# Mutations in a nanobody designed against a MarR family regulator

The target is a MarR family transcriptional regulator from Bacillota.

Target sequence: MFTIEEFLRISNQMRDYYTKKIKDSFQEFNFSPNEISILIILKNNSTITTSTELKVVLGVSKTLISRSVDSLEKKGLIRICIDGKDTRIHHLRLTDRCQPVLKIIDEEIGKINRTLFYDVSVEEMKSLKQTMNKLQKRVEEGK

Starting nanobody (VHH), numbered sequentially along the chain: QVQLVESGGGLVQPGRSLRLSCAASGYTLSNRLVAWYRQAPGKQRELVASILPSGKKVYADSVKGRFTISRDNGKNTVYLQMNSLKPEDTAVYYCNVVFLQYWGQGTQVTVSS

Predicted structure:
């Protein structure tokens, strides 16, 4: 019933759906999908602060990360801070000016989740989460 | 020569209302993401409300239902209507244009009996 190919296809369709909805909320500011993803990751993951870490998490090229970081800095949404111990390490930090943008993103994600999971029961969500955890664990073991 | 000027602050009793104004000169606010922040003594500056060019509005949970942000494009001004004021709302209120990295000087709001 669920093949790996079907799972990947559905996951891509869901990502395209999320990306488009969030971009439409900010259409006048021309956010890229990578810019939005970086903001969400930095907000939700206090231990992920460098471009190298973002590259790993997002699975995109170093060049795409660099362009997105530059664009976010020019928008005033992130700051680049040099590590206190190793000047080769640049940490990305969200700015105070990012708060309204993050609030809008959170509200859009909430709407998207309500729309996508409208008729999905609590038990179905629990089962889905358990299934995804099993698959993730097996992927990690095969590395 | 770009300036943001906050006004409308003052001393008021609990339960009363104030309307803050953020007027811009040197550029147009109609196509900007404009936000109100506040900073109480000894605390970090926090978001109060924001408005997009589309008219979409977002509020901090602590002010939702009591405060309303609005824009008057004809006057190039963004307003913050603050109803049912509480002592906890005492702070300096700042207007900010998010993508242009400007901070105004702020306007003091004091709510006390």
């Amino acid at each position: 019933m669920f093949t790996i190919e079907e799972f990947l296809r559905i996951s891509n369709q869901m990502r395209d759906y999320y990306t488009k909805k969030i971009k439409d909320s900010f259409q006048e500011f021309n956010f890229s999908p990578n810019e939005i993803s970086i903001l969400i990751i930095l907000k939700n993951n206090s231990t992920i602060t460098t471009s190298t870490e973002l590259k790993v998490v997002l699975g995109v090229s170093k060049t795409l990360i660099s362009r997105s970081v530059d664009s976010l800095e020019k928008k005033g949404l992130i700051r680049i801070c040099i590590d206190g111990k190793d000047t080769r390490i640049h940490h990305l930090r969200l700015t105070d000016r990012c708060q309204p943008v993050l609030k809008i993103i959170d509200e859009e994600i909430g709407k998207i989740n309500r729309t996508l999971f409208y008729d999905v029961s609590v038990e179905e969500m629990k089962s889905l989460k358990q299934t995804m955890n099993k698959l993730q664990k097996r992927v990690e073991e095969g590395k | 020569q770009v300036q943001l000027v906050e006004s409308g602050g003052g001393l008021v009793q609990p339960g009363r209302s104030l309307r803050l104004s953020c007027a811009a000169s040197g550029y147009t606010l109609s196509n900007r993401l404009v936000a109100w922040y506040r900073q109480a003594p000894g605390k970090q500056r926090e978001l109060v409300a924001s408005i997009l060019p589309s008219g979409k509005k977002v509020y901090a949970d602590s002010v939702k239902g009591r405060f309303t942000i609005s824009r008057d494009n004809g006057k190039n001004t963004v307003y913050l209507q603050m109803n049912s004021l509480k002592p906890e709302d005492t702070a300096v209120y700042y207007c900010n244009v998010v993508f242009l990295q400007y901070w105004g000087q702020g306007t003091q709001v004091t709510v006390s009996s």

All structures and binding effects are computed estimates that await testing by experiment.

(1) Given Leu100Ile/Gln101Asp, binding is expected to improve. In CDR3, Gln101 rests against target Arg97, and Asp101 keeps that contact while adding a salt bridge. Binder Ile100 only grazes the same arginine, and binder Phe99 gains contact with target Val101. Charge pairing is a plausible source of the gain, although the mutations are not tested separately. Both enter the working design.

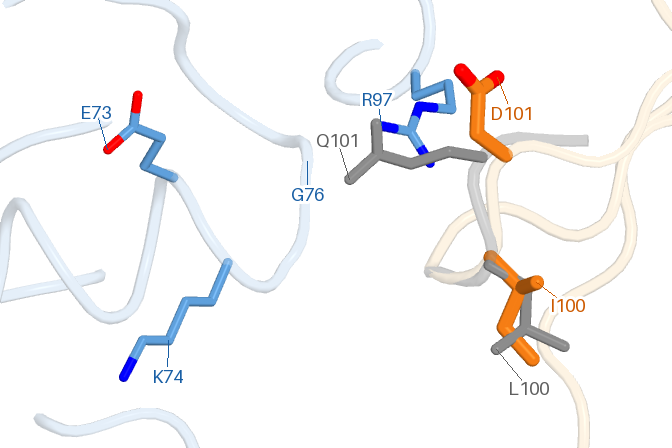
Gln101Asp and Leu100Ile with target Lys74 and Arg97, showing old side chains in gray, new ones in orange and target residues in blue. Here and below, any dashes link polar atoms that lie close in one sampled model; a bond that most other predictions lack is treated as absent in the text.

(2) For the Asn31Ile/Ser54Trp candidate, the computed verdict is strongly detrimental. Beforehand, Asn31 in CDR1 brushes target Phe29, and Ser54 in CDR2 has no persistent partner. With hydrophobic side chains at both positions, the binder cannot be placed reliably on the target. The sparse original contacts do not explain so large a loss, and the candidate is discarded.

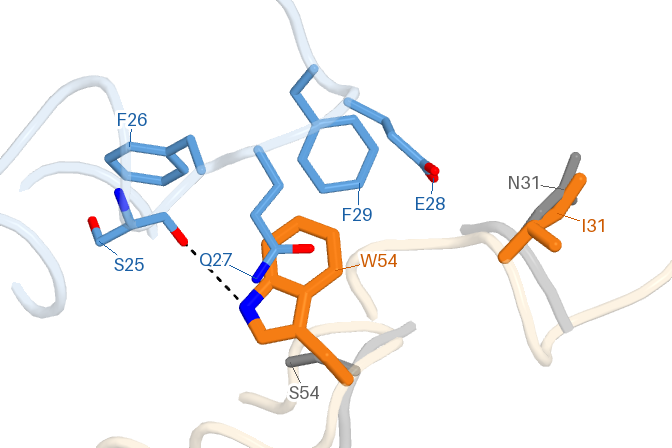
Ser54Trp and Asn31Ile with the target segment from Ser25 to Phe29.

(3) The binder is changed by Arg32Gln/Val58Gly, and the predicted result is enhanced binding. Binder position 32 stays marginal to target Phe29. In CDR2, Val58 lies against target Lys103, Ile104 and Glu107, which glycine hardly reaches. Binder Asp61 loses its salt bridge to target Lys103, but binder Ser50 and Lys56 gain hydrogen bonds to the target's Pro100 backbone and Ser25, respectively, and binder Leu52 meets target Phe26. Removing the valine side chain may let CDR2 settle more favorably. Both mutations are kept.

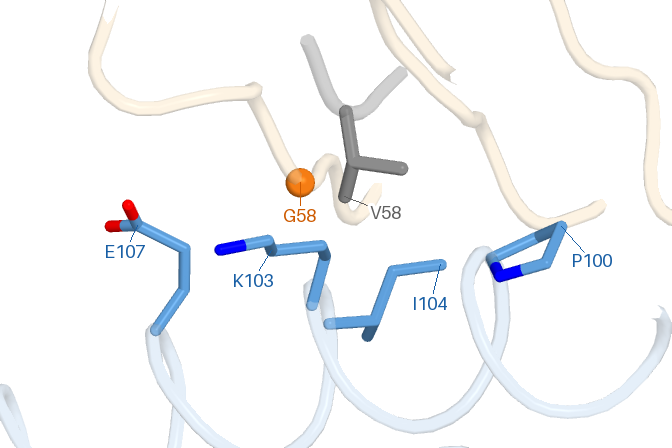
Val58Gly with target Pro100, Lys103, Ile104 and Glu107.

(4) Following Lys56Phe/Gly58Asp/Tyr59Glu/Val98Glu, the binder is predicted to bind far less tightly than the working design. No dependable complex emerges. Phenylalanine cannot reproduce the lysine's hydrogen bond to target Ser25 or its salt bridge to target Glu108, and Val98Glu puts a charge where valine covers target Pro100. Either could contribute, as could the other added acids. None is retained.

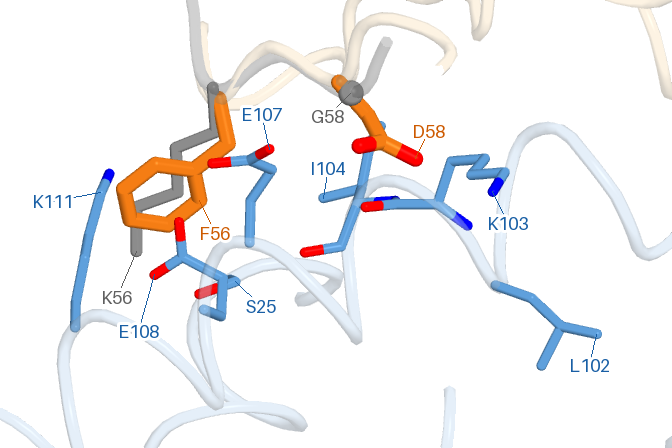
Lys56Phe and Gly58Asp laid onto the earlier design's pose, with target Ser25, Lys103, Ile104, Glu107 and Glu108.

(5) With Pro53Tyr/Val98Leu in place, modelled binding is much weaker than for the working design. Binder Pro53 fits against target Glu28 and Phe29, whereas tyrosine only skims the glutamate. Binder Leu98 keeps the valine's contact with target Arg97 but loses target Pro100. Binder Leu33 gains nonpolar contacts, yet the hydrogen bond to target Ser25 disappears, suggesting that the larger side chains shift the interface. The pair is dropped.

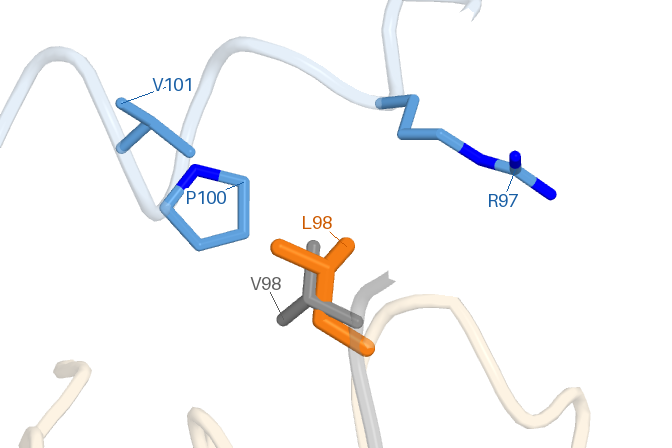
Val98Leu with target Arg97, Pro100 and Val101.

(6) Given Ser30Arg/Asn31Ala/Tyr59Trp/Ile100Glu, improved binding is expected. Binder Tyr59 has only a glancing contact with target Lys103, while the broader ring of Trp59 lies against target Glu107. Binder Ala31 sits at the fringe of target Glu28 and Phe29, and binder Arg30 and Glu100 make no lasting contact. The tryptophan offers the most visible explanation, but its contribution is not isolated. All four mutations join the working design.

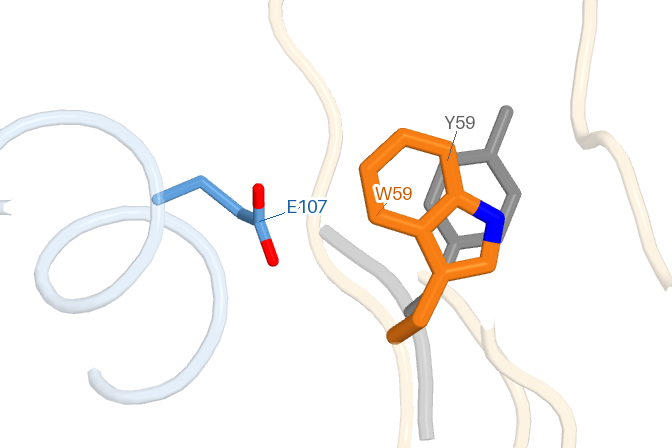
Tyr59Trp with target Glu107.

(7) For Leu33Tyr/Lys57Arg/Gly58Asp/Phe99Val, the computed verdict is severely detrimental. In the working design, binder Leu33 and Phe99 both contact target Phe29, and the latter also reaches target Phe31 and Leu77. The candidate has no well-defined binding orientation. Disruption of this hydrophobic cluster is one possible cause, and crowding of the target helix by binder Asp58 is another. The working design stands.

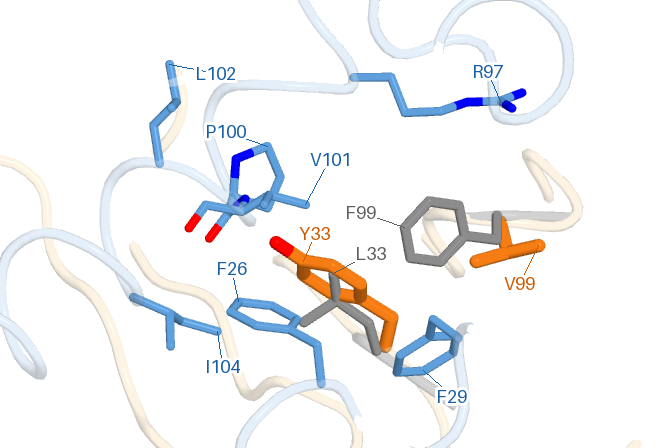
Leu33Tyr and Phe99Val laid onto the earlier design's pose, with target Phe26, Phe29, Pro100, Val101 and Ile104.

(8) The binder is changed by Ala31Val/Ser50Gly/Pro53Ile/Asp101Gly, and impaired binding is predicted. Binder Gly50 lacks the hydroxyl with which serine can bond to the target's Pro100 backbone. Binder Ile53 gives up the proline's contacts with target Glu28 and Phe29, and the light contacts at binder positions 31 and 101 vanish. A new hydrogen bond from binder Ser54 to target Glu28 apparently does not compensate, and the candidate is set aside.

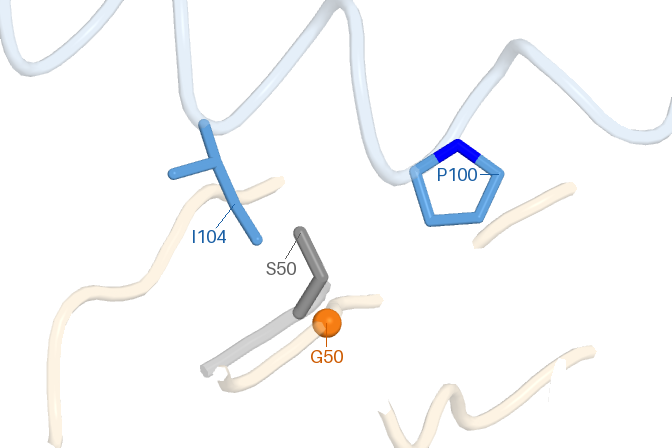
Ser50Gly with target Pro100 and Ile104.

(9) Following Ala31Thr/Gln32Lys/Leu33Ile/Gly58Ser, the binder is expected to hold the target far less tightly. Of the replaced residues, only Leu33 makes a substantial contact, with target Phe29. Branching near the backbone in binder Thr31 and Ile33 might distort CDR1, but without a trustworthy model of the complex the cause remains open. The mutations are not kept.

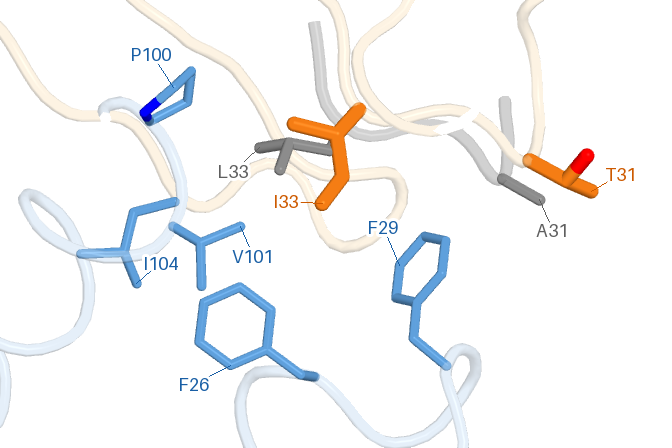
Leu33Ile and Ala31Thr with target Phe26, Phe29, Pro100, Val101 and Ile104.

(10) With Ala31Ile/Ile51Phe in place, predicted binding is much weaker than for the working design. Binder Ala31 only brushes target Glu28 and Phe29, as binder Ile51 does target Ile104, so these contacts explain little. The candidate cannot be positioned with confidence, perhaps because the added bulk disturbs the binder's own loops. It is discarded.

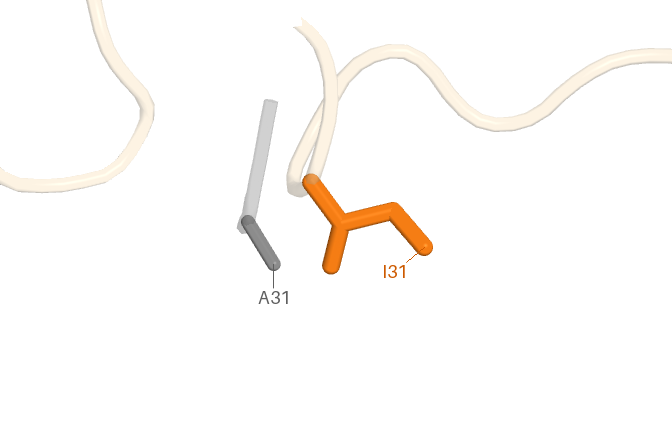
Ala31Ile, with no target residue close enough to be drawn.

(11) Given Lys56Arg/Gly58Val/Trp59Tyr/Asp101Glu, binding is expected to diminish. Several contacts look favorable: binder Arg56 pairs with target Glu107 as well as Glu108, binder Val58 regains its helix contacts, and binder Glu101 meets target Arg97. However, the new arginine approaches the like charge of target Lys111, the tryptophan contact with target Glu107 is gone, and binder Ala35 and Tyr37 lose their hold on target Pro100. These costs seem to outweigh the gains, and the working design is unchanged.

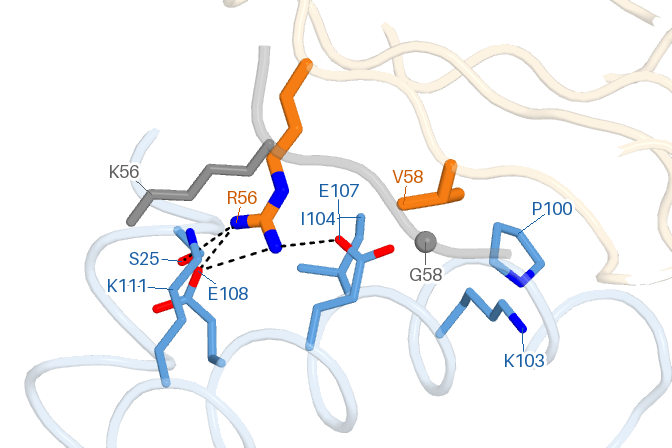
Lys56Arg and Gly58Val with target Ser25, Lys103, Ile104, Glu107, Glu108 and Lys111.

(12) For Leu52Val/Gly58Trp, the computed verdict is strongly detrimental. Binder Leu52 spans target Ser25, Phe26, Phe29 and Ile104, of which the shorter valine retains only Phe26. Binder Trp58 lies on target Lys103 and Ile104, but the hydrogen bonds to target Ser25 and the Pro100 backbone are lost. The pair may underfill one site while propping CDR2 away at another. Neither mutation is adopted.

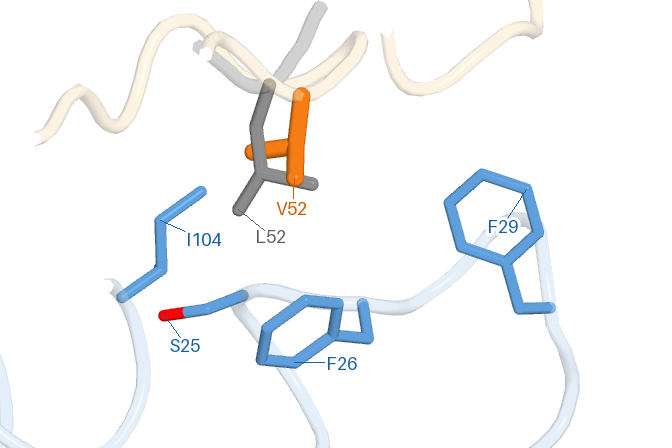
Leu52Val with target Ser25, Phe26, Phe29 and Ile104.

(13) The binder is changed by Gly58Tyr/Phe99Leu, and a large impairment of binding is predicted. Binder Tyr58 contacts target Ile104 and Glu107 and hydrogen-bonds to target Glu108, yet binder Ser50 disengages from target Pro100. Binder Leu99 retains target Phe29 and Leu77 but no longer reaches Phe31. Displacement of CDR2 and loss of aromatic packing could both contribute. The candidate is dropped.

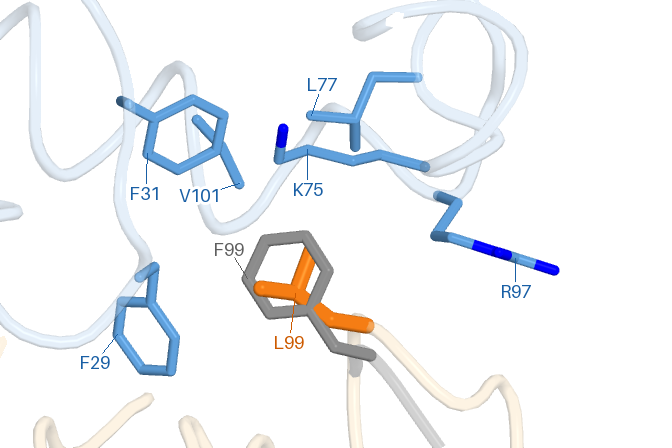
Phe99Leu with target Phe29, Phe31, Lys75 and Leu77.

(14) Following Leu33Met/Lys57Arg/Val98Ile/Asp101Glu, the binder is predicted to bind less tightly. Binder Met33 extends beyond target Phe29 to Pro100, Val101 and Ile104, binder Glu101 forms a salt bridge with target Arg97, and the other two mutations alter little. Meanwhile, binder Tyr37, Lys56 and Phe99 lose interactions with target Pro100, Ser25 and Phe31, respectively. The local gains may come at the expense of overall fit, and none of the mutations is kept.

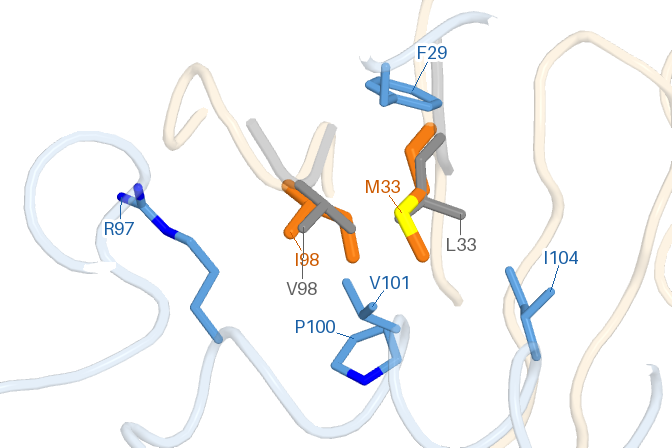
Leu33Met and Val98Ile with target Phe29, Arg97, Pro100, Val101 and Ile104.

(15) With Ala31Leu/Lys56Phe/Trp59Tyr/Asp101Leu in place, modelled binding is weaker than for the working design. Binder Phe56 still lies against target Ser25 and Glu108, but without the lysine's hydrogen bond and salt bridge. Binder Tyr59 forfeits the packing against target Glu107, and binder Leu31 stays peripheral. Closer contact between binder Leu101 and target Arg97 appears insufficient to offset the losses. The candidate is not carried forward.

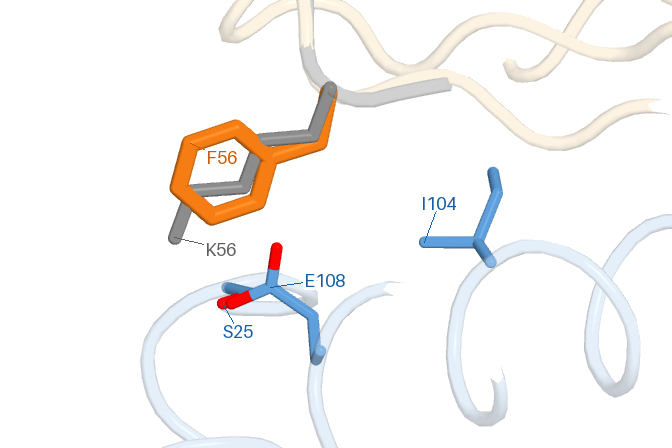
Lys56Phe with target Ser25, Ile104 and Glu108.

(16) Given Leu52Gly/Phe99Arg, diminished binding is expected. Glycine removes the leucine that bridges target Phe26, Phe29 and Ile104. Binder Arg99 leaves the hydrophobic patch of target Phe29, Phe31 and Leu77, probably a poor setting for a charge, and only grazes target Asn30 and Arg97. Binder Lys56 also loses its hydrogen bond and salt bridge. The working design is retained.

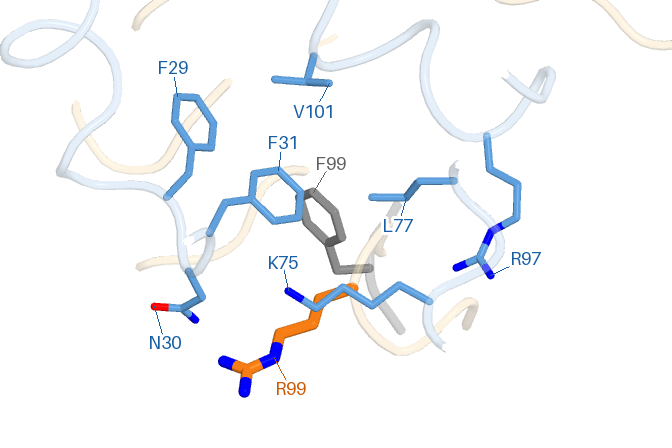
Phe99Arg with target Phe29, Asn30, Phe31, Leu77 and Arg97.

The best design overall is candidate 6, which differs from the start by Ser30Arg/Asn31Ala/Arg32Gln/Val58Gly/Tyr59Trp/Leu100Glu/Gln101Asp. Its interface is modelled with confidence, and its predicted binding is far better than that of the starting nanobody.

Final sequence: QVQLVESGGGLVQPGRSLRLSCAASGYTLRAQLVAWYRQAPGKQRELVASILPSGKKGWADSVKGRFTISRDNGKNTVYLQMNSLKPEDTAVYYCNVVFEDYWGQGTQVTVSS

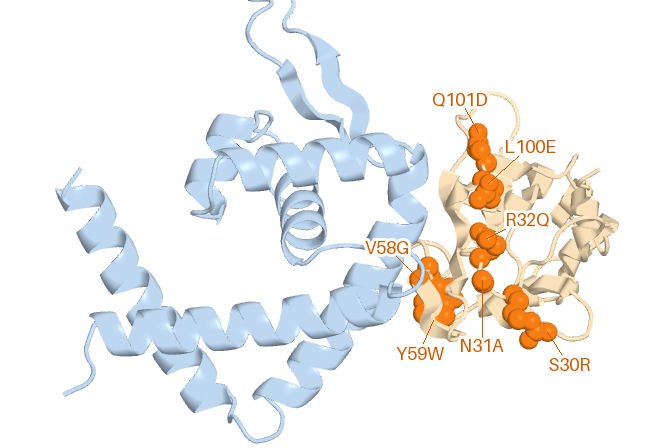
The final complex, with the target in pale blue, the binder in pale orange and side chains that differ from the start as orange spheres.

Against this target, the predictions favor close nonpolar coverage of its Phe29 and Pro100. Around Phe29, the binder supplies Leu33, Leu52, Pro53 and aromatic Phe99. Around Pro100, it supplies Ala35, Tyr37, Leu47 and compact Val98. Polar anchors complete the fit: binder Tyr37 and Ser50 bond to the target backbone at Asp96 and Pro100, and binder Lys56 engages target Ser25 and Glu108. Target Glu107 is met by the large ring of binder Trp59 and the positive charge of binder Lys64. An acid at binder position 101 can pair with target Arg97, although that salt bridge does not persist in the final model.

The predictions also favor glycine at binder position 58, since every candidate that restores a side chain there fares worse. They disfavor candidates that shrink binder Leu52, replace Pro53 or Phe99, or remove the polar groups of Ser50 or Lys56. Because mutations always come in groups, these preferences remain inferences. Extra contacts are not in themselves a gain, and the predictions favor preserving the existing fit around target Ser25, Phe29 and Pro100.